Tuning a helical minibinder against a Citrobacter DUF6990 protein

The binder covered a patch of the Citrobacter DUF6990 domain-containing protein made of strands and their neighbouring loops and helices. Phenylalanine, methionine and isoleucine gave this surface a hydrophobic middle, with several arginines, a pair of aspartates and some neutral polar side chains around it.

Target sequence: MTTMRDVINSLTHLGWSLKRDEVGDLYGILQFRNRTLQIIPTIQKRSDHYRVFWMPSVSTISFNNARGFIKGDDDKGHVPLIRKKEQVHIVNDLAEVNTETVTQQLIEWANEQDTVKQIEFLSSLSTDSKGTMPVYHLAALALLGNIEKLEYYLASFHNGNRLGFVPYIKEDMLERAIQIAKENSQD

Starting minibinder, 92 residues: MSEEEKELYKKLEKILKDLKDEKNIEDTLKEAIEELAKLDDEIIEKIDKIEDEEELKKILENGLEKLKKSYEGDGPSEERKDYIIEKIKIYL

Modelled complex:
């Protein structure tokens, strides 16, 4: 009988790094080329079938690093830069789950994603966005080398105008974003 | 935490205690649904399709416990909150 542990073991043999997060949820990371791919494998047993879903997302190593450096905690972990639209896969038996096929399909999906276009979108966000978007906005501006806008933000903070940024965005984060932006604009 | 987040955290503590004690389950589930709907109103549509109250209780209790824990950390926890909410919606 195929179990969730068997599915997890097969993912590990395919190169996924499986870990548990701070709330106990399992997640898997696969790195290829300059990208990271994350899944959160979940199996929901119903009376006569299983619902299997992966919650996939892709990022780039440079975006992961920029976000972590800006935060100041040196977290190089995966960022859900682009999420795949979730689909629930219904199976009668976990043996029907083909992790090799899922892995190949997710890598193909991840390779098709235009991370540059997504970073450009994040750079266009307003300064009053919520949740994780403000730090992603700063990371995007930094990777695009937009020193002018980031220095405008820092000057505005010095003048007592936070531009609507949520409270966790601080001056030192802007300074670190500027540092990255200078590295990416030198030619 | 903001004052709104502190208020939500206290509500989550009470809801989880009442679920674990099986106190006024129908009313407690209704309150849980109302709080989740404030975060993502798509949850209401998903819940209407669940007929098994015990299954609904298990899904909500597990999801709310993890959501509560996401407010206990420092830094940007929004990535985890987003995943927790999406997972609840998919489970439903």

All structures and outcomes here were computed, and no measured affinity backs them up. Each design made one change to the template, meaning the best design so far. At the start, binder helix 5 supplied most of the interface, with support from helix 4.

1. L39A, in binder helix 2, lowered predicted affinity. The leucine had no consistent contact with the target, yet the alanine version could not be placed on the target with confidence. The larger side chain may have supported the binder's own fold, but the interface contacts offered no explanation.

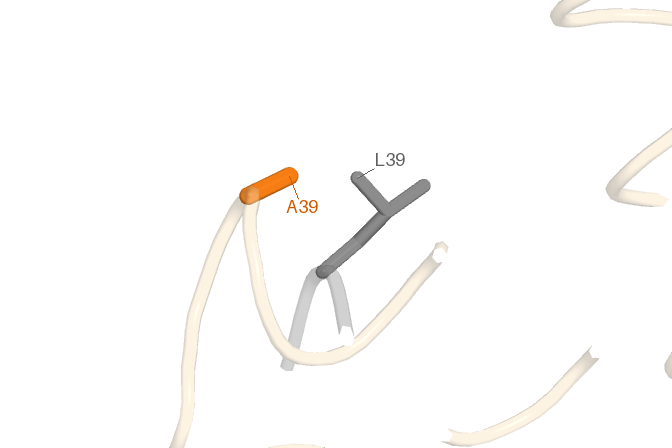
L39A, with the old side chain in gray and the new in orange; target residues, blue in these close-ups, are too distant to be drawn here. Each close-up shows one of several predicted models, with close polar atoms joined by dashes; the text goes by what most predictions agree on, which may be fewer bonds.

2. E86Y, in helix 5, was predicted to be strongly deleterious. The glutamate had only grazed target M55 and R83, and with tyrosine no reliable binding mode emerged. Losing a negative charge near R83 could have been responsible, as could crowding by the ring.

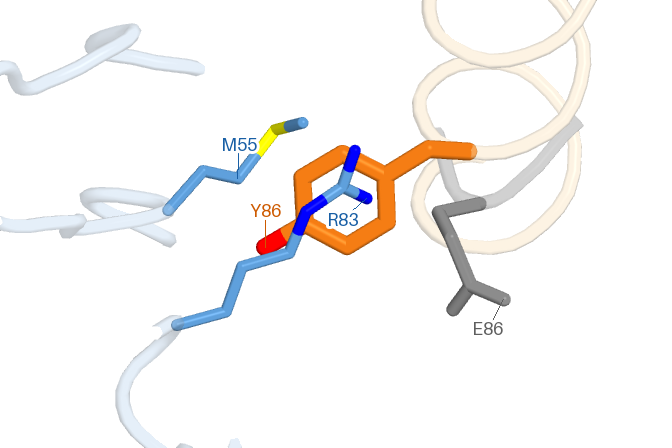
E86Y beside target M55 and R83.

3. E78N, also in helix 5, was predicted to be neutral and was not kept. The glutamate had rested against target G131 and T132, while the shorter asparagine just brushed those residues and Y168. Binder Y91 also lost its backbone hydrogen bond to target R46. Neither that bond nor the charge at position 78 seemed essential.

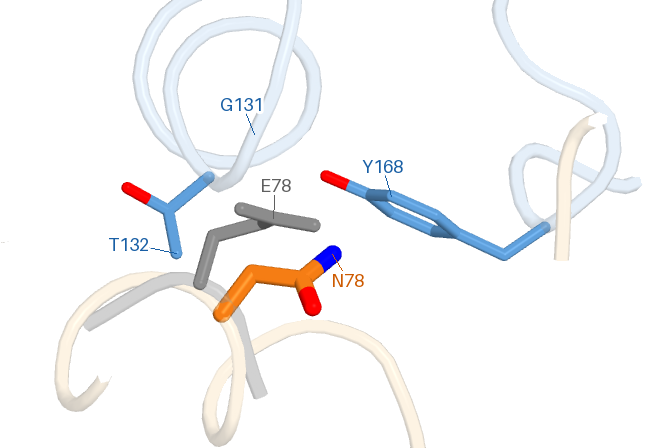
E78N with target G131, T132 and Y168.

4. Y83W, in helix 5, left predicted affinity about the same, so the tyrosine stayed. It had hydrogen-bonded to target Q38 and S57 and lain against I40, M55, P80 and R83. Tryptophan contacted Q38 and I40 without those hydrogen bonds. Elsewhere, binder E86 gained a salt bridge with target R83, and binder Y91 lost its backbone bond to target R46. Gains and losses may have balanced, or an aromatic ring near I40 may have been enough.

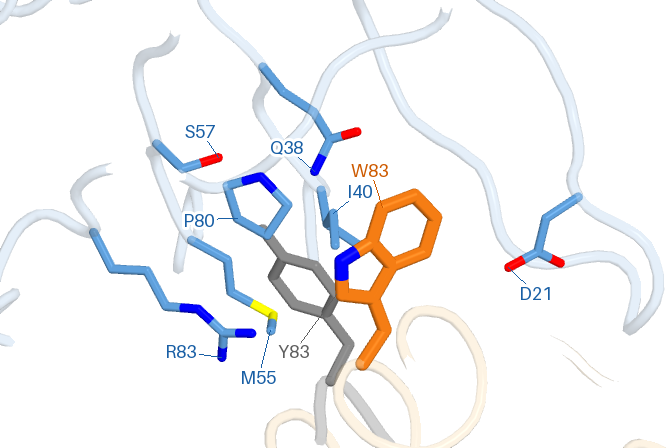
Y83W among target Q38, I40, M55, S57, P80 and R83.

5. With D82N, in helix 5, the modelled interface deteriorated sharply. The aspartate had made only marginal contact with target R83, but the asparagine version had no dependable placement. Because these side chains are almost the same size, the lost charge was the likeliest cause. Attraction to an arginine does not require tight packing.

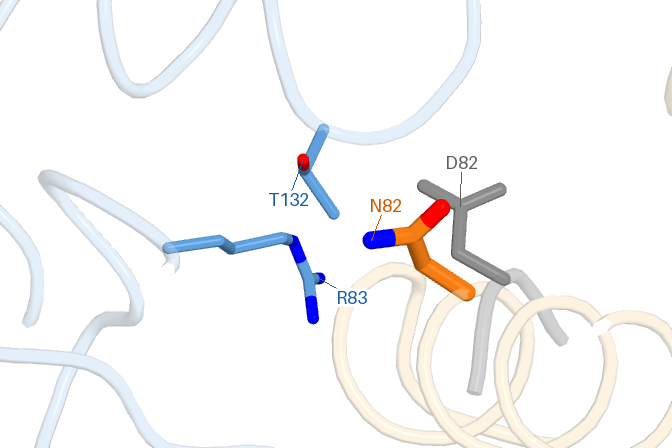
D82N near target R83 and T132.

6. E78R reversed a charge on helix 5 and was predicted to be harmless, with no gain to carry forward. Arginine kept the contact with target T132 but not G131, and binder R80 picked up a contact with target Y27. Acidic, neutral and basic residues had now fared alike at position 78, suggesting that its charge mattered little.

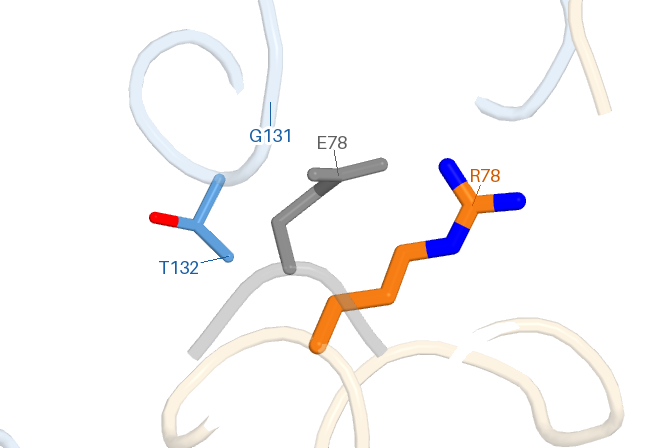
E78R next to target G131 and T132.

7. R80A, in helix 5, was predicted to destabilize the complex severely. The arginine had leaned on target D21, and trimming it to alanine left the binder's position uncertain. A long, positive side chain probably suited this acidic part of the surface, and alanine offered neither reach nor charge.

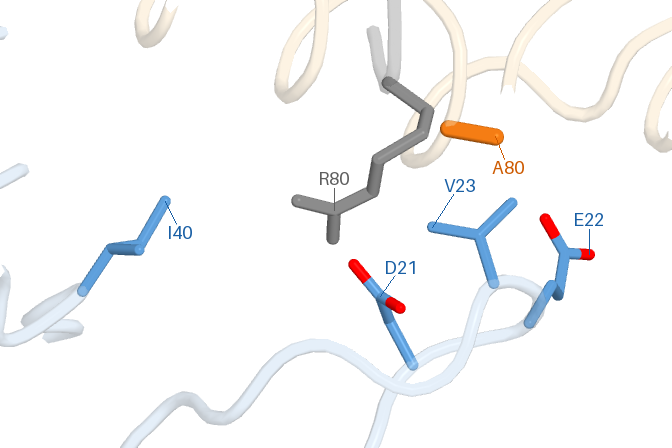
R80A with target D21, E22, V23 and I40.

8. Predicted affinity was lower for I59Q, in helix 4. The isoleucine had scarcely reached target Q44, and the glutamine version gave no convincing complex. With so little direct contact at stake, the hydrophobic side chain may have mattered more for holding the binder's helices together.

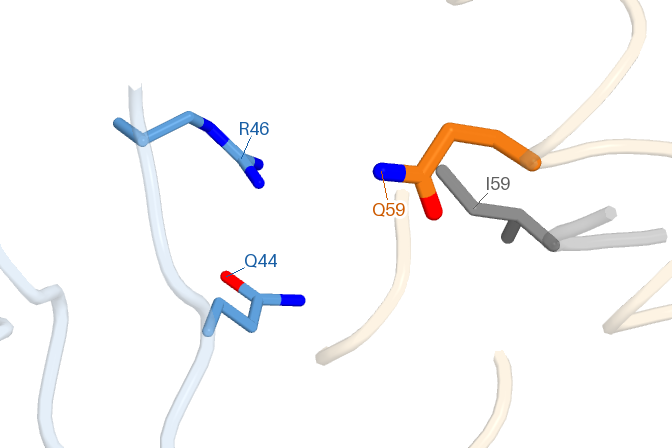
I59Q near target Q44 and R46.

9. Y91E, near the binder's C-terminus in helix 5, gave much higher predicted affinity and became the template. The tyrosine had sat against target T42 and Q44, with backbone hydrogen bonds to Q44 and R46. Glutamate kept those bonds, added another from its backbone to R51, and nestled against Q44 and F53. Binder K87 also gained contact with target F53. An acid plausibly suited the neighbourhood of target R46 and R51, although E91 showed no salt bridge to either.

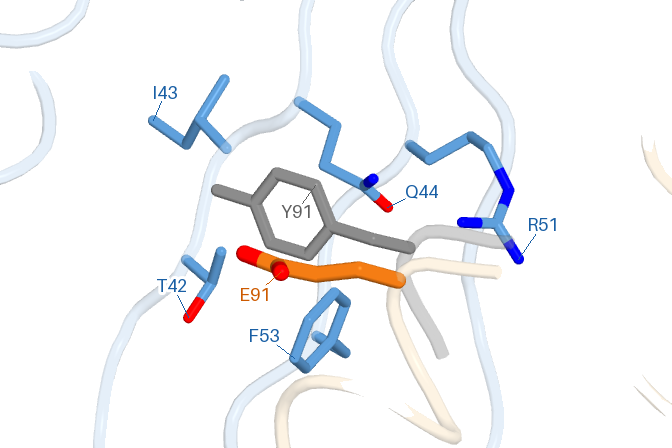
Y91E among target T42, Q44, R51 and F53.

10. I59R, made in helix 4 of the new template, was predicted to be very harmful. The isoleucine had lightly touched target Q44 and R46, and with arginine the binder could not be positioned reliably. Repulsion from R46 may have contributed, but uncharged glutamine had also done poorly here. Loss of hydrophobic packing would fit both results.

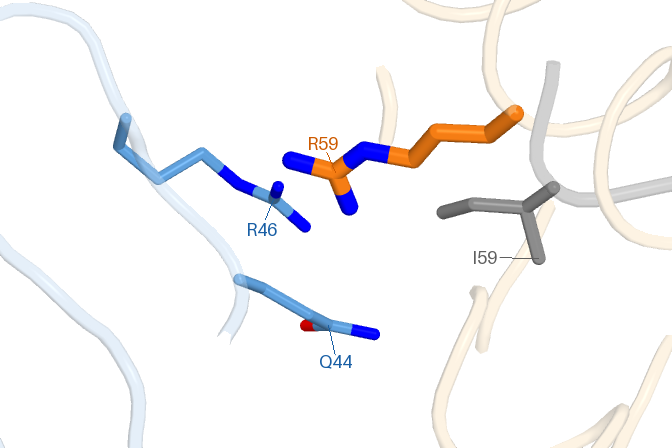
I59R beside target Q44 and R46.

11. L8F, in helix 1, was predicted to be neutral, and the template kept its leucine. Neither side chain made a lasting contact with the target. This position away from the interface apparently accepted one hydrophobic residue in place of another.

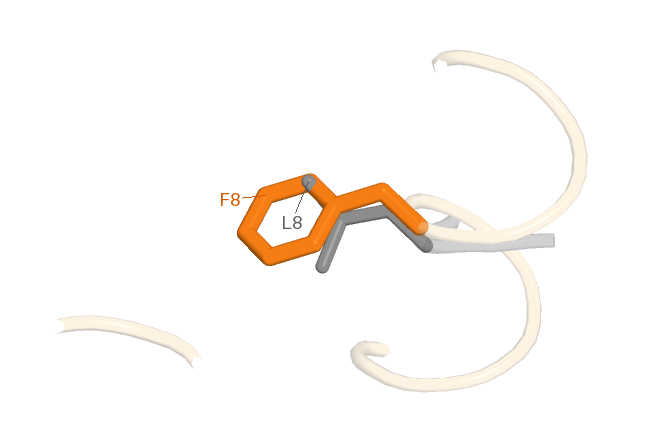
L8F, with no target residue near enough to be drawn.

12. With K87F, in helix 5, the modelled interface improved greatly, and the change joined Y91E in the template. The lysine had formed a salt bridge with target D25 while lying across T42, F53 and M55. Phenylalanine gave up the bridge and covered the same patch, probably a better match for an aromatic ring than for a flexible, charged chain. The binder also shifted. Its E55 moved its packing from target R46 to R51 and gained a salt bridge there, its K66 drew back from target V23 and D25, and its K58 came near the like-charged target R46. The benefit could have come from the ring, the new seating or both.

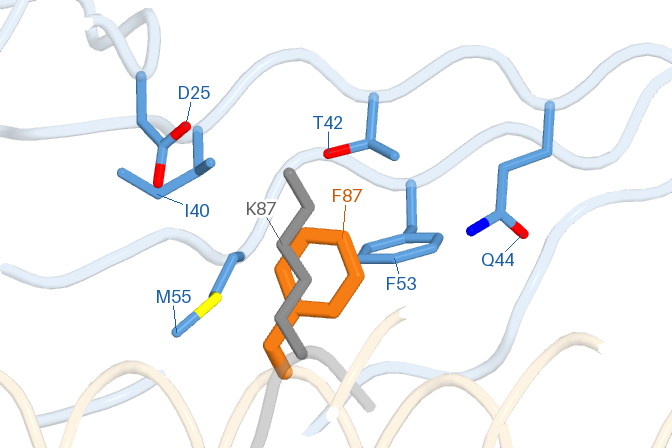
K87F with target D25, T42, F53 and M55.

13. E91K, in helix 5, drove predicted affinity far lower. In the template, the glutamate hydrogen-bonded to target Q44, bonded through its backbone to R51 and rested on F53. The lysine version yielded no trustworthy arrangement of the two proteins. A positive charge near target R46 and R51 was presumably unfavourable.

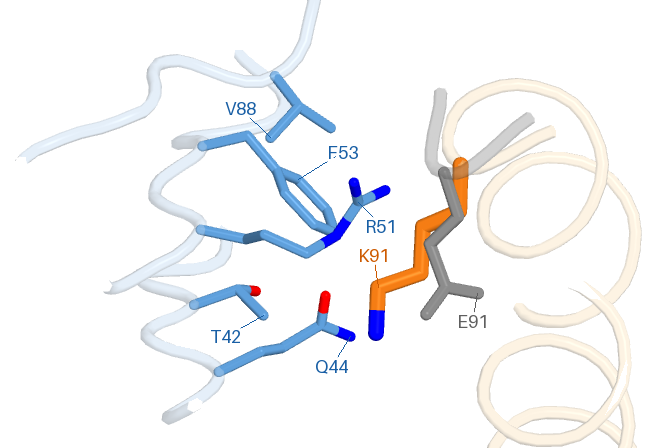
E91K laid onto the earlier design's pose, with target T42, Q44, R51 and F53.

14. E91Y restored the original tyrosine while retaining F87, and was predicted to be strongly deleterious. The glutamate's side-chain hydrogen bond to target Q44 disappeared, although tyrosine made backbone bonds to Q44, R46 and R51 and contacted Q44 and F53. Binder E55 lost its packing and salt bridge with target R51. In exchange, binder E79, D82 and I90 gained hydrogen bonds to target Y136, T132 and R51 respectively, and binder K58 no longer sat near target R46. These mixed contacts did not explain so large a drop. A preference for negative charge at position 91 would fit the results for glutamate, lysine and tyrosine alike.

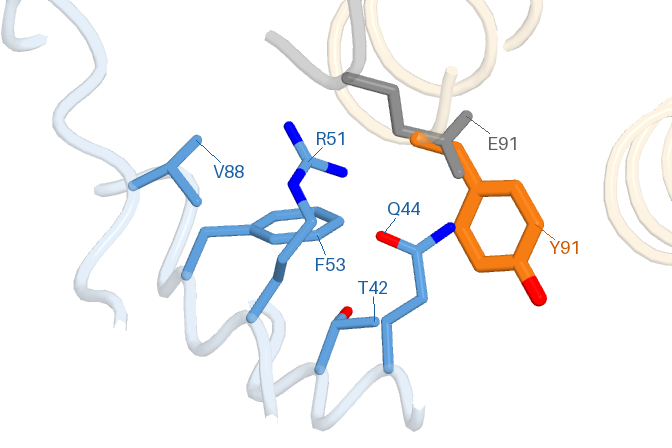
E91Y among target T42, Q44, R51, F53 and V88.

15. R80E, in helix 5, was predicted to destabilize the complex greatly. In this template the arginine formed salt bridges with target D21 and D25. The glutamate instead lay against target G131 and T132, hydrogen-bonding to T132, as the binder moved to a different position. Binder E5, N62 and K66 found partners in target K130, D25 and D21 respectively, while binder E55 lost its hold on target R51. Together with R80A, this suggested that the aspartates favoured a positive partner at position 80 and that the new contacts were poor compensation.

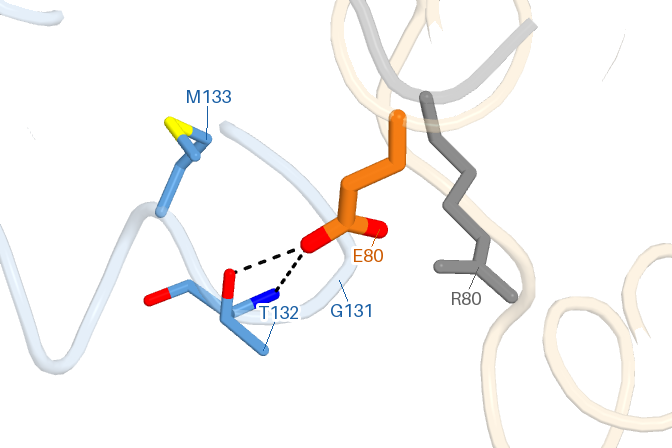
R80E, with the old binder laid onto the new pose beside target G131, T132 and M133.

16. E79D, in helix 5, left predicted affinity essentially unchanged and was not adopted. The glutamate had packed against target R67 and T132 and formed a salt bridge with R67. The shorter aspartate lost the packing but bridged to both R67 and K71. Either acid seemed adequate for this basic patch.

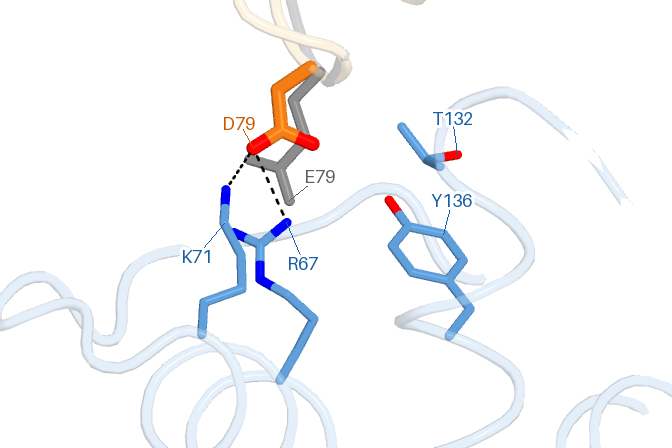
E79D with target R67, K71, T132 and Y136.

The best design overall was design 12, carrying K87F and Y91E. Its interface was modelled with confidence, and its predicted affinity was much higher than that of the starting binder.

Final sequence: MSEEEKELYKKLEKILKDLKDEKNIEDTLKEAIEELAKLDDEIIEKIDKIEDEEELKKILENGLEKLKKSYEGDGPSEERKDYIIEFIKIEL

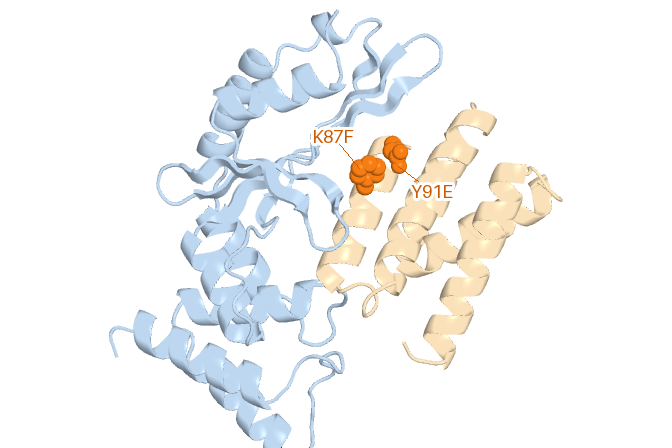
The whole final complex, with the target in pale blue, the binder in pale orange and the changed side chains, F87 and E91, as orange spheres.

The predictions favoured a helix that laid hydrophobic side chains on the middle of the site and complementary charges around it. In the middle, binder F87 and I90 covered target F53 and M55, with phenylalanine much preferred to lysine at 87. Binder Y83 covered target I40 and M55, and tryptophan served about as well at that position.

Around this centre, the favoured binder residues were glutamate at 91 near target Q44 and R51, arginine at 80 facing target D21 and D25, and acids at 82 and 86 beside target R83. Either acid worked at 79, opposite target R67. On helix 4, E55 paired with target R46 and R51, and K66 with target D25, although neither binder position was varied. Position 78 tolerated different charges, and position 8 accepted phenylalanine.

The predictions argued against removing or reversing the charge at binder position 80, putting lysine or tyrosine at 91, neutralizing D82, or replacing E86 with tyrosine. They also favoured keeping the hydrophobic binder residues L39 and I59, even though these made little or no contact with the target.